The site on this galectin from Lupinus posed a problem of mixed chemistry. Its strands and a neighbouring helix presented aromatic and aliphatic side chains among arginine, asparagine and glutamine, so a binder had to cover greasy surface while leaving polar groups with partners or access to water. The starting point was an 84-residue minibinder. All structures were computed, and every statement about binding is a prediction from a modelled interface, not a measurement.

Target sequence: MAADEQVQVAVFAQTNLDTRIAFNTPLDITASAFKRDFERVHFTCLPNIGEIQVNGLMVKQKSCFYYLPDSLPLKYAFPGTRSTWFIHVEVRHLKNPCTSTKRK

Starting binder: NILNEFFEDIKKIEFEEDFELDANDEIDGTFYDPENGTGIALIERDGKYYLVFQTEDGIKAKRISEKAAEAVMKFFEKQFEEEQ

This is the structural model for those sequences.
């Protein structure tokens, strides 16, 4: 039995497709795990856009965007007392065999 | 956290309307509810704001106040100005 109620943080994400998604994520999540969760969340919330792949996660600090490495626990990219994270997500449409993966 | 408060607040809204999405509707933002595995969209139509979600009985909407809708939209927008 998992406690779904472990410490969670509100995330507000905006993508380069101008989509905006708000959702809760575990405080201890790594950037790589977040990417996988975001792909699933984005498709669930916006199925008409189709599946996407996350290429990068960025935070804005002092007018500059910084990519986050995959192994980084996301909490280290934000002030330690923040209950809300704001993140930019770079995505691209996933190639789908039934649409445009014809190269064969 | 603020999303937990949001999810608790929308449970208190008891009106549900059948809602027909229009392909031209503007989706201002979305919310993912991991407990139910569903998405909730914020839509503006005719100066009114709705939270729209998919259920087993079809697409349903709960009307929300302009204040609530604007708070969410400003929150998204504010972050992208930020942090000089």
């Amino acid at each position: 039995m998992a406690a779904d109620e472990q410490v969670q943080v509100a995330v507000f994400a905006q993508t380069n497709l101008d989509t905006r998604i708000a959702f809760n994520t575990p405080l201890d999540i790594t950037a790589s795990a977040f990417k996988r969760d975001f792909e699933r969340v984005h498709f669930t919330c916006l199925p008409n856009i189709g599946e996407i792949q996350v290429n990068g996660l960025m935070v804005k600090q002092k007018s500059c965007f910084y990519y986050l490495p995959d192994s980084l626990p996301l909490k280290y990219a934000f002030p330690g007392t923040r209950s809300t994270w704001f993140i930019h997500v770079e995505v691209r449409h996933l190639k789908n065999p039934c649409t445009s993966t014809k190269r064969k | 956290n603020i999303l937990n408060e949001f999810f608790e607040d929308i449970k208190k809204i008891e009106f549900e309307e059948d809602f027909e999405l229009d392909a031209n509707d503007e989706i201002d933002g979305t919310f993912y509810d991991p407990e139910n595995g569903t998405g909730i969209a914020l839509i503006e139509r005719d100066g009114k704001y709705y939270l729209v979600f998919q259920t087993e009985d079809g697409i349903k909407a709960k009307r929300i106040s302009e204040k609530a809708a604007e708070a969410v939209m400003k929150f998204f927008e504010k972050q992208f100005e930020e942090e000089q």

In the starting model, the binder's second strand paired with the target backbone at Arg20 and Ala22. The binder's two helices lay against the target's strands, around Phe12, Ala22 and Phe86.

## Round 1: L3Y and F76K

With L3Y in the first helix and F76K in the second, the design was predicted to bind far worse. Binder Leu3 had rested on target Ala10, Ala22, Phe23 and Asn24, and binder Phe76 on target Phe12, Arg20, Ile21 and Ala22. The variant could not be placed reliably. Tyrosine may have crowded the first patch, or lysine may have brought an unwelcome charge beside Arg20. Neither edit was kept.

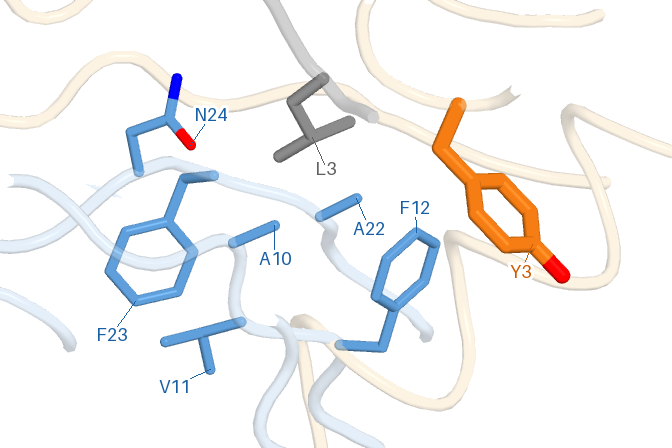
L3Y overlaid on the earlier pose near target Ala10, Ala22, Phe23 and Asn24, with the old side chain gray, the new one orange and target residues blue. The close-ups each come from a single predicted structure, whose polar contacts are dashed; some don't hold up in repeat predictions, and the text doesn't count them.

## Round 2: F80E

F80E, in the second helix, was predicted to impair binding severely. The binder's phenylalanine had lain against target Gln14 and His88, whereas the glutamate variant gave no trustworthy arrangement. Trading a broad ring for a carboxylate probably removed packing that the starting design needed, and the edit was dropped.

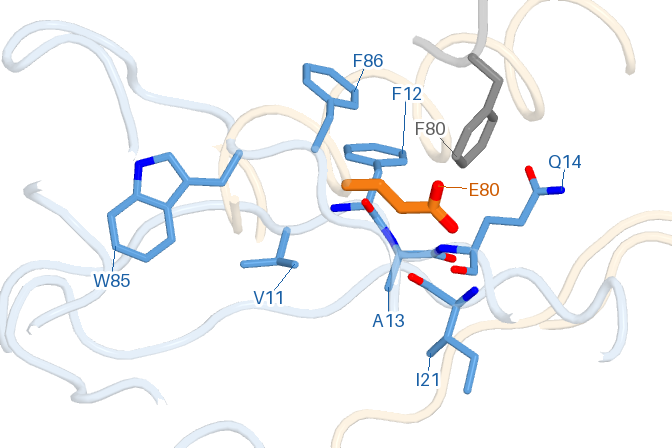
F80E overlaid on the earlier pose, with target Phe12, Gln14 and Phe86.

## Round 3: Y32F

The second-strand edit Y32F was predicted to bind much worse and was discarded. Binder Tyr32 had paired its backbone with target Ala22 and contacted Phe23, Val41, Thr44 and Cys45. Only a hydroxyl was removed, yet the placement became uncertain. The contacts did not explain this, since none was a hydrogen bond from that hydroxyl.

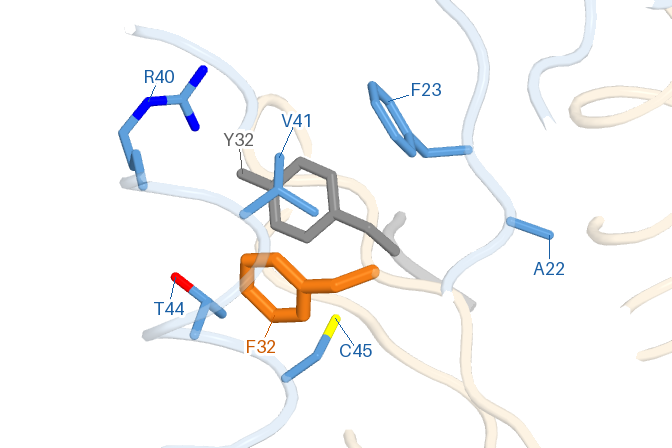
Y32F overlaid on the earlier pose, with target Phe23, Val41, Thr44 and Cys45.

## Round 4: F80Y and E83N

Together, F80Y and E83N in the second helix were predicted to impair binding greatly. Binder Phe80 had met target Gln14 and His88, while binder Glu83 only grazed target Lys60. No dependable complex emerged, so the added hydroxyl and the lost charge both remained possible causes. The starting design stayed the running best.

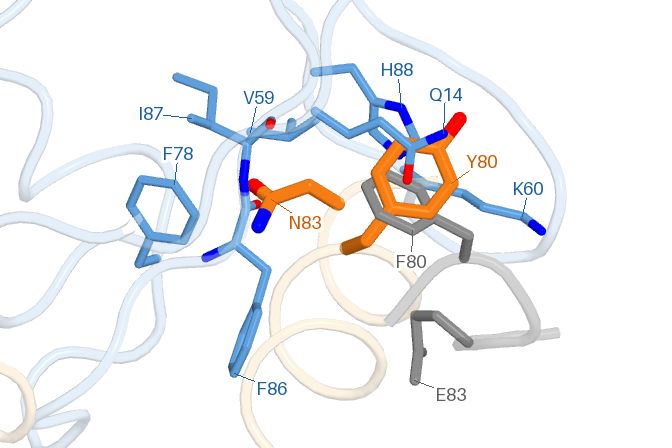
F80Y and E83N overlaid on the earlier pose, with target Gln14, Lys60, Phe86 and His88.

## Round 5: I2L and G37V

A variant carrying I2L in the first helix and G37V in the third strand was predicted to bind far worse. Binder Ile2 had leaned on target Phe12, and binder Gly37 had just reached target Thr44. The new contacts could not be trusted. Leucine may have fitted the ring less well, or valine may have strained a position suited to glycine. Both edits were set aside.

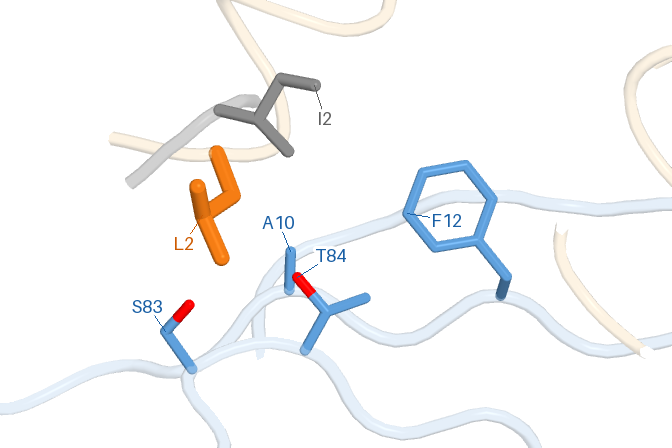
I2L with target Ala10, Phe12 and Thr84.

## Round 6: T30W

T30W was predicted to impair binding sharply and was not retained. Binder Thr30 sat in the paired strand, hydrogen bonding to the backbone of target Arg20 and Ala22 and touching Cys45 and Leu46. With tryptophan, the binder found no convincing position. The large indole plausibly did not fit where the two backbones had to approach closely.

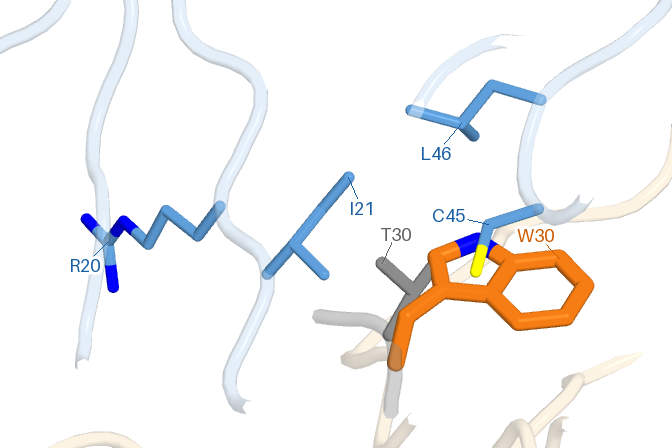
T30W with target Arg20, Ile21, Cys45 and Leu46.

## Round 7: G39I

G39I, in the third strand, was predicted to improve binding. Glycine had scarcely reached target Thr44 and Cys45, and isoleucine packed against both, probably filling space beside the target helix with nonpolar surface. Binder Thr30 gained contact with target Ile21 but lost Leu46 and its side-chain hydrogen bond to Arg20, while binder Leu3 lost target Asn24. This design became the running best.

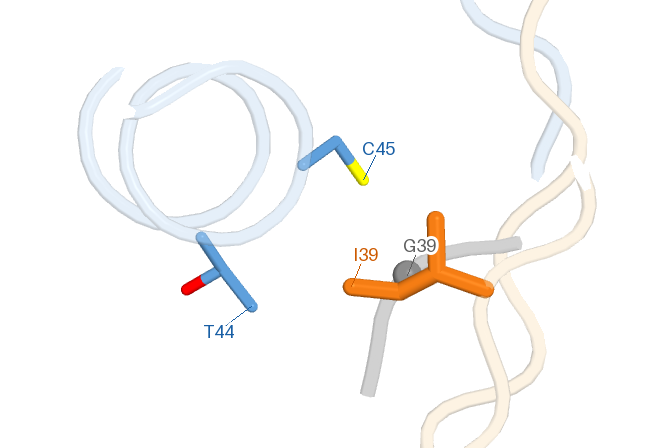
G39I with target Thr44 and Cys45.

## Round 8: G29I and P34I

Adding G29I in the second strand and P34I in the following loop gave a design predicted to bind better. Binder Ile29 lay against target Arg20, which glycine had only brushed, and binder Ile34 reached target Phe23, where proline had made no lasting contact. Elsewhere, binder Gln79 gained target Phe12, while binder Thr30 and Tyr32 lost target Ile21 and Phe23, respectively. Arginine's methylene chain and a phenyl ring both suit aliphatic partners, so either edit could have helped. Both were carried forward.

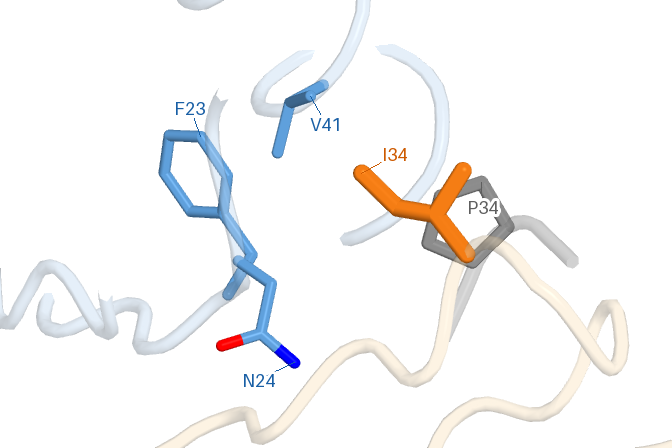
P34I with target Phe23, Asn24 and Val41.

## Round 9: F76W and F80E

The second-helix pair F76W and F80E was predicted to improve binding and joined the running best. Binder Trp76 kept the phenylalanine's contacts with target Phe12, Arg20, Ile21 and Phe86, added Ala13 and Ala22, and hydrogen bonded to Gln14. An indole offers a wide nonpolar face and an NH donor, a plausible match for this mixed patch. Binder Thr30 also regained target Ile21.

F80E alone had fared badly in round 2. By now, however, binder Phe80 rested on target Phe86 instead of Gln14 and His88, and glutamate preserved that contact. The changed setting may have made it tolerable, or tryptophan may have outweighed its cost.

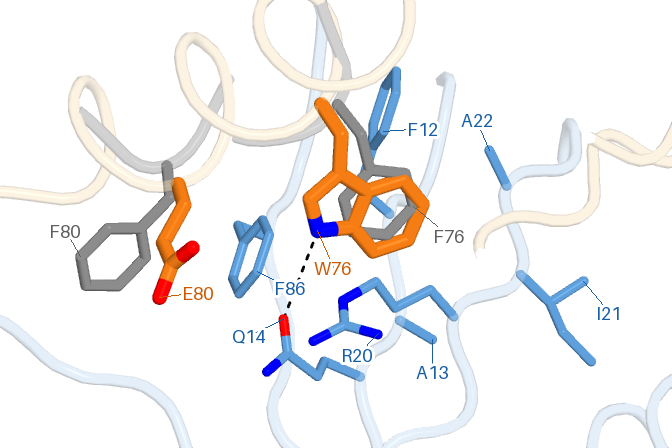
F76W and F80E with target Phe12, Gln14, Arg20 and Phe86.

## Round 10: N4Y and W76F

With N4Y in the first helix and the reversion W76F, the design was predicted to bind worse. Binder Tyr4 touched target Gln8 and Asn24 but lacked asparagine's hydrogen bond to Asn24. Binder Phe76 still touched target Gln14, without a hydrogen bond, and no longer reached Ile21 or Ala22. Among other shifts, binder Ile27 lost target Leu46 and binder Asn1 bonded to target Gln8. Either lost hydrogen bond could have mattered, and Asn4 and Trp76 both stayed.

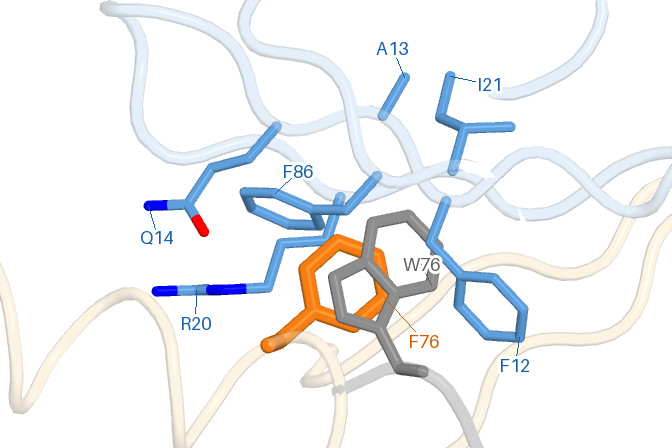
W76F, with the old binder overlaid on the new pose, near target Phe12, Gln14, Ile21 and Phe86.

## Round 11: E56G

E56G was predicted to leave binding about the same. Neither residue at this binder loop position made persistent contact with the target, which probably explained the indifference. The edit was not adopted.

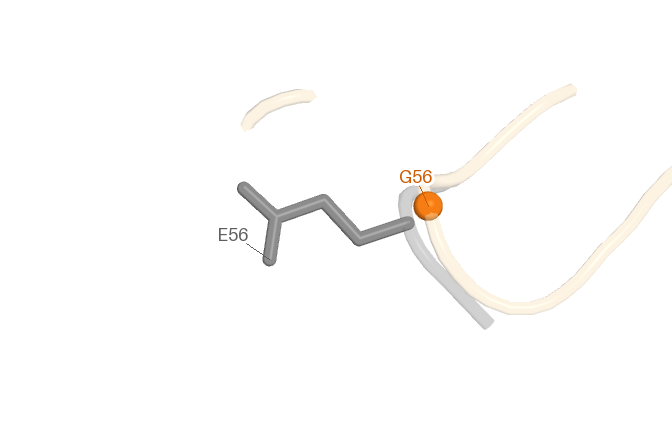
E56G, with no target residue near enough to draw.

## Round 12: L21Y

The loop edit L21Y was predicted to improve binding and entered the running best. Neither leucine nor tyrosine engaged the target steadily, so the contacts offered no explanation. An effect on the binder's own fold was possible but unproven.

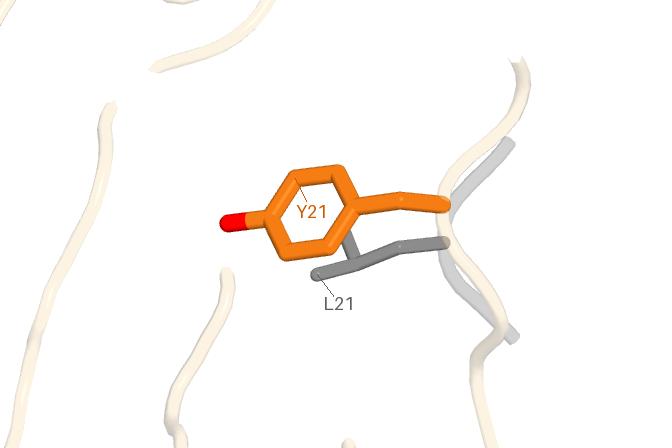
L21Y, with no target residue near enough to draw.

## Round 13: D28G and I34F

Combining D28G with I34F was predicted to impair binding severely. Binder position 28 only skimmed target Arg20 before and after, while binder Phe34 kept target Phe23 and added Val41. However, binder Thr30 lost target Ile21, and binder Trp76 lost its hydrogen bond to target Gln14. Glycine may have loosened the paired strand, or the larger ring may have shifted the binder. Neither edit went forward.

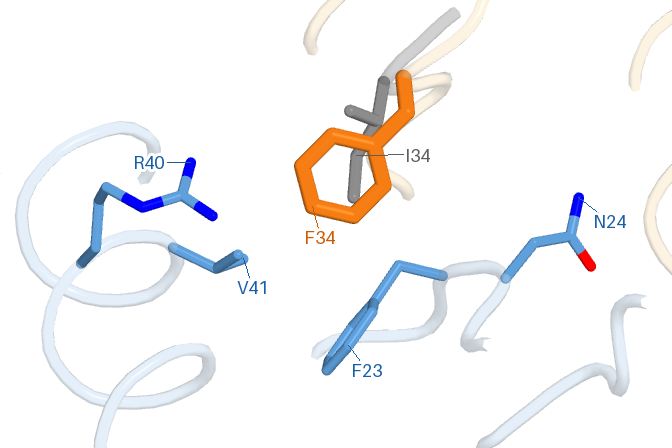
I34F with target Phe23, Arg40 and Val41.

## Round 14: E82A and E83N

E82A and E83N, at the end of the second helix, were predicted to make little difference to binding. Alanine gave up the binder's backbone hydrogen bond to target Arg82. Binder Glu83 had hydrogen bonded to target His88 and the Lys60 backbone; asparagine instead met target Trp85 and Phe86, bonding to the latter's backbone. Binder Trp76 also gained packing against target Gln14. Gains and losses apparently balanced, and the running best was unchanged.

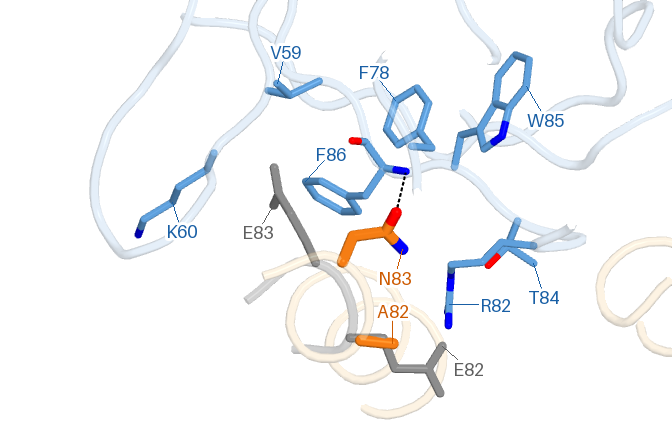
E82A and E83N with target Lys60, Arg82, Trp85 and Phe86.

## Round 15: T30I and F31M

A design with T30I and F31M in the paired strand was predicted to bind worse and was dropped. Binder Ile30 preserved the backbone pairing and added target Leu46, but binder Met31 hardly reached target Ala22, which phenylalanine had covered. Binder Ile2 also lost target Thr84. Replacing a rigid ring with a flexible chain was a plausible cause, although T30I could not be cleared.

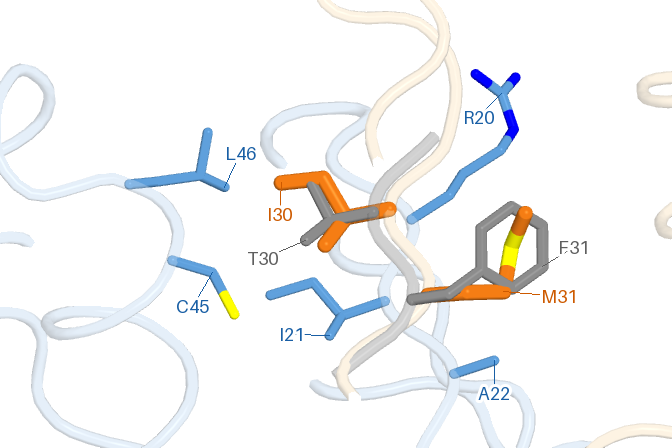
T30I and F31M with target Ile21, Ala22, Cys45 and Leu46.

## Round 16: D28L and E83N

With D28L and E83N, the design was predicted to bind about as well as the running best. Binder Leu28, like aspartate, remained at the fringe of target Arg20. Binder Asn83 again exchanged target Lys60 and His88 for Trp85 and Phe86, this time also hydrogen bonding to Arg82. One set of polar contacts seemed to substitute for another, and neither edit was kept.

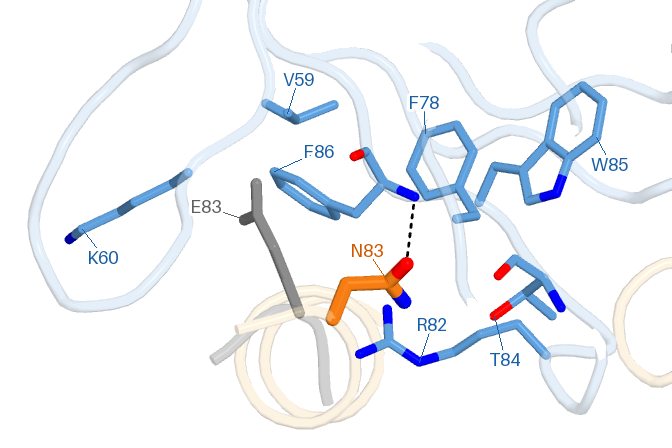
E83N with target Lys60, Arg82, Trp85 and Phe86.

## The design and its site

The best design overall came from round 12. It carried L21Y, G29I, P34I, G39I, F76W and F80E, and was predicted to bind far better than the start, with a confidently modelled interface.

Final binder: NILNEFFEDIKKIEFEEDFEYDANDEIDITFYDIENGTIIALIERDGKYYLVFQTEDGIKAKRISEKAAEAVMKFWEKQEEEEQ

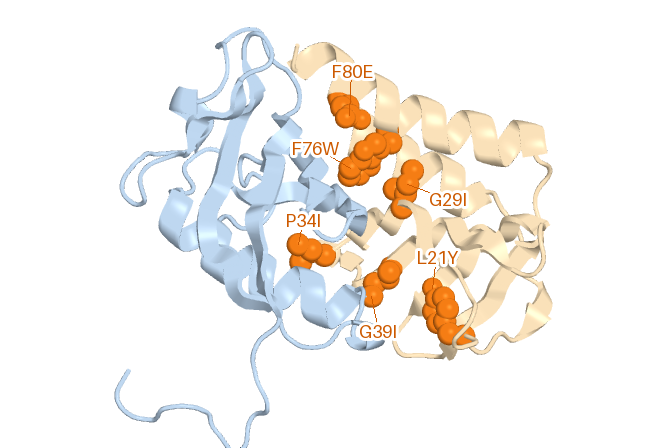
The whole final complex, with the target pale blue, the binder pale orange and side chains that differ from the start as orange spheres.

The predictions favored a binder strand paired with target Arg20 and Ala22, carrying a compact Thr30, an aromatic Phe31 and Tyr32 with its hydroxyl intact. Around it they favored branched aliphatic side chains: most clearly binder Ile39 against target Thr44 and Cys45, and, as a pair, binder Ile29 and Ile34 against target Arg20 and Phe23. On the binder's helices, the preferred arrangement kept nonpolar Ile2 and Leu3, Asn4 bonded to target Asn24, and Trp76 covering the target's Phe12 patch while bonding to Gln14, though tryptophan was only tested alongside Glu80. Binder Tyr21 was favored for no evident interface reason, and positions 56, 82 and 83 appeared tolerant in the later designs.

The predictions argued against tryptophan at binder position 30, phenylalanine at 32, and glutamate at 80 as a lone change to the starting design. Less certainly, because they came in pairs, they disfavored tyrosine at 3 or 4, lysine at 76, glycine at 28, methionine at 31 and phenylalanine at 34. Extra packing was not rewarded when the hydrogen bond to target Gln14 or the cover over target Ala22 was lost along with it.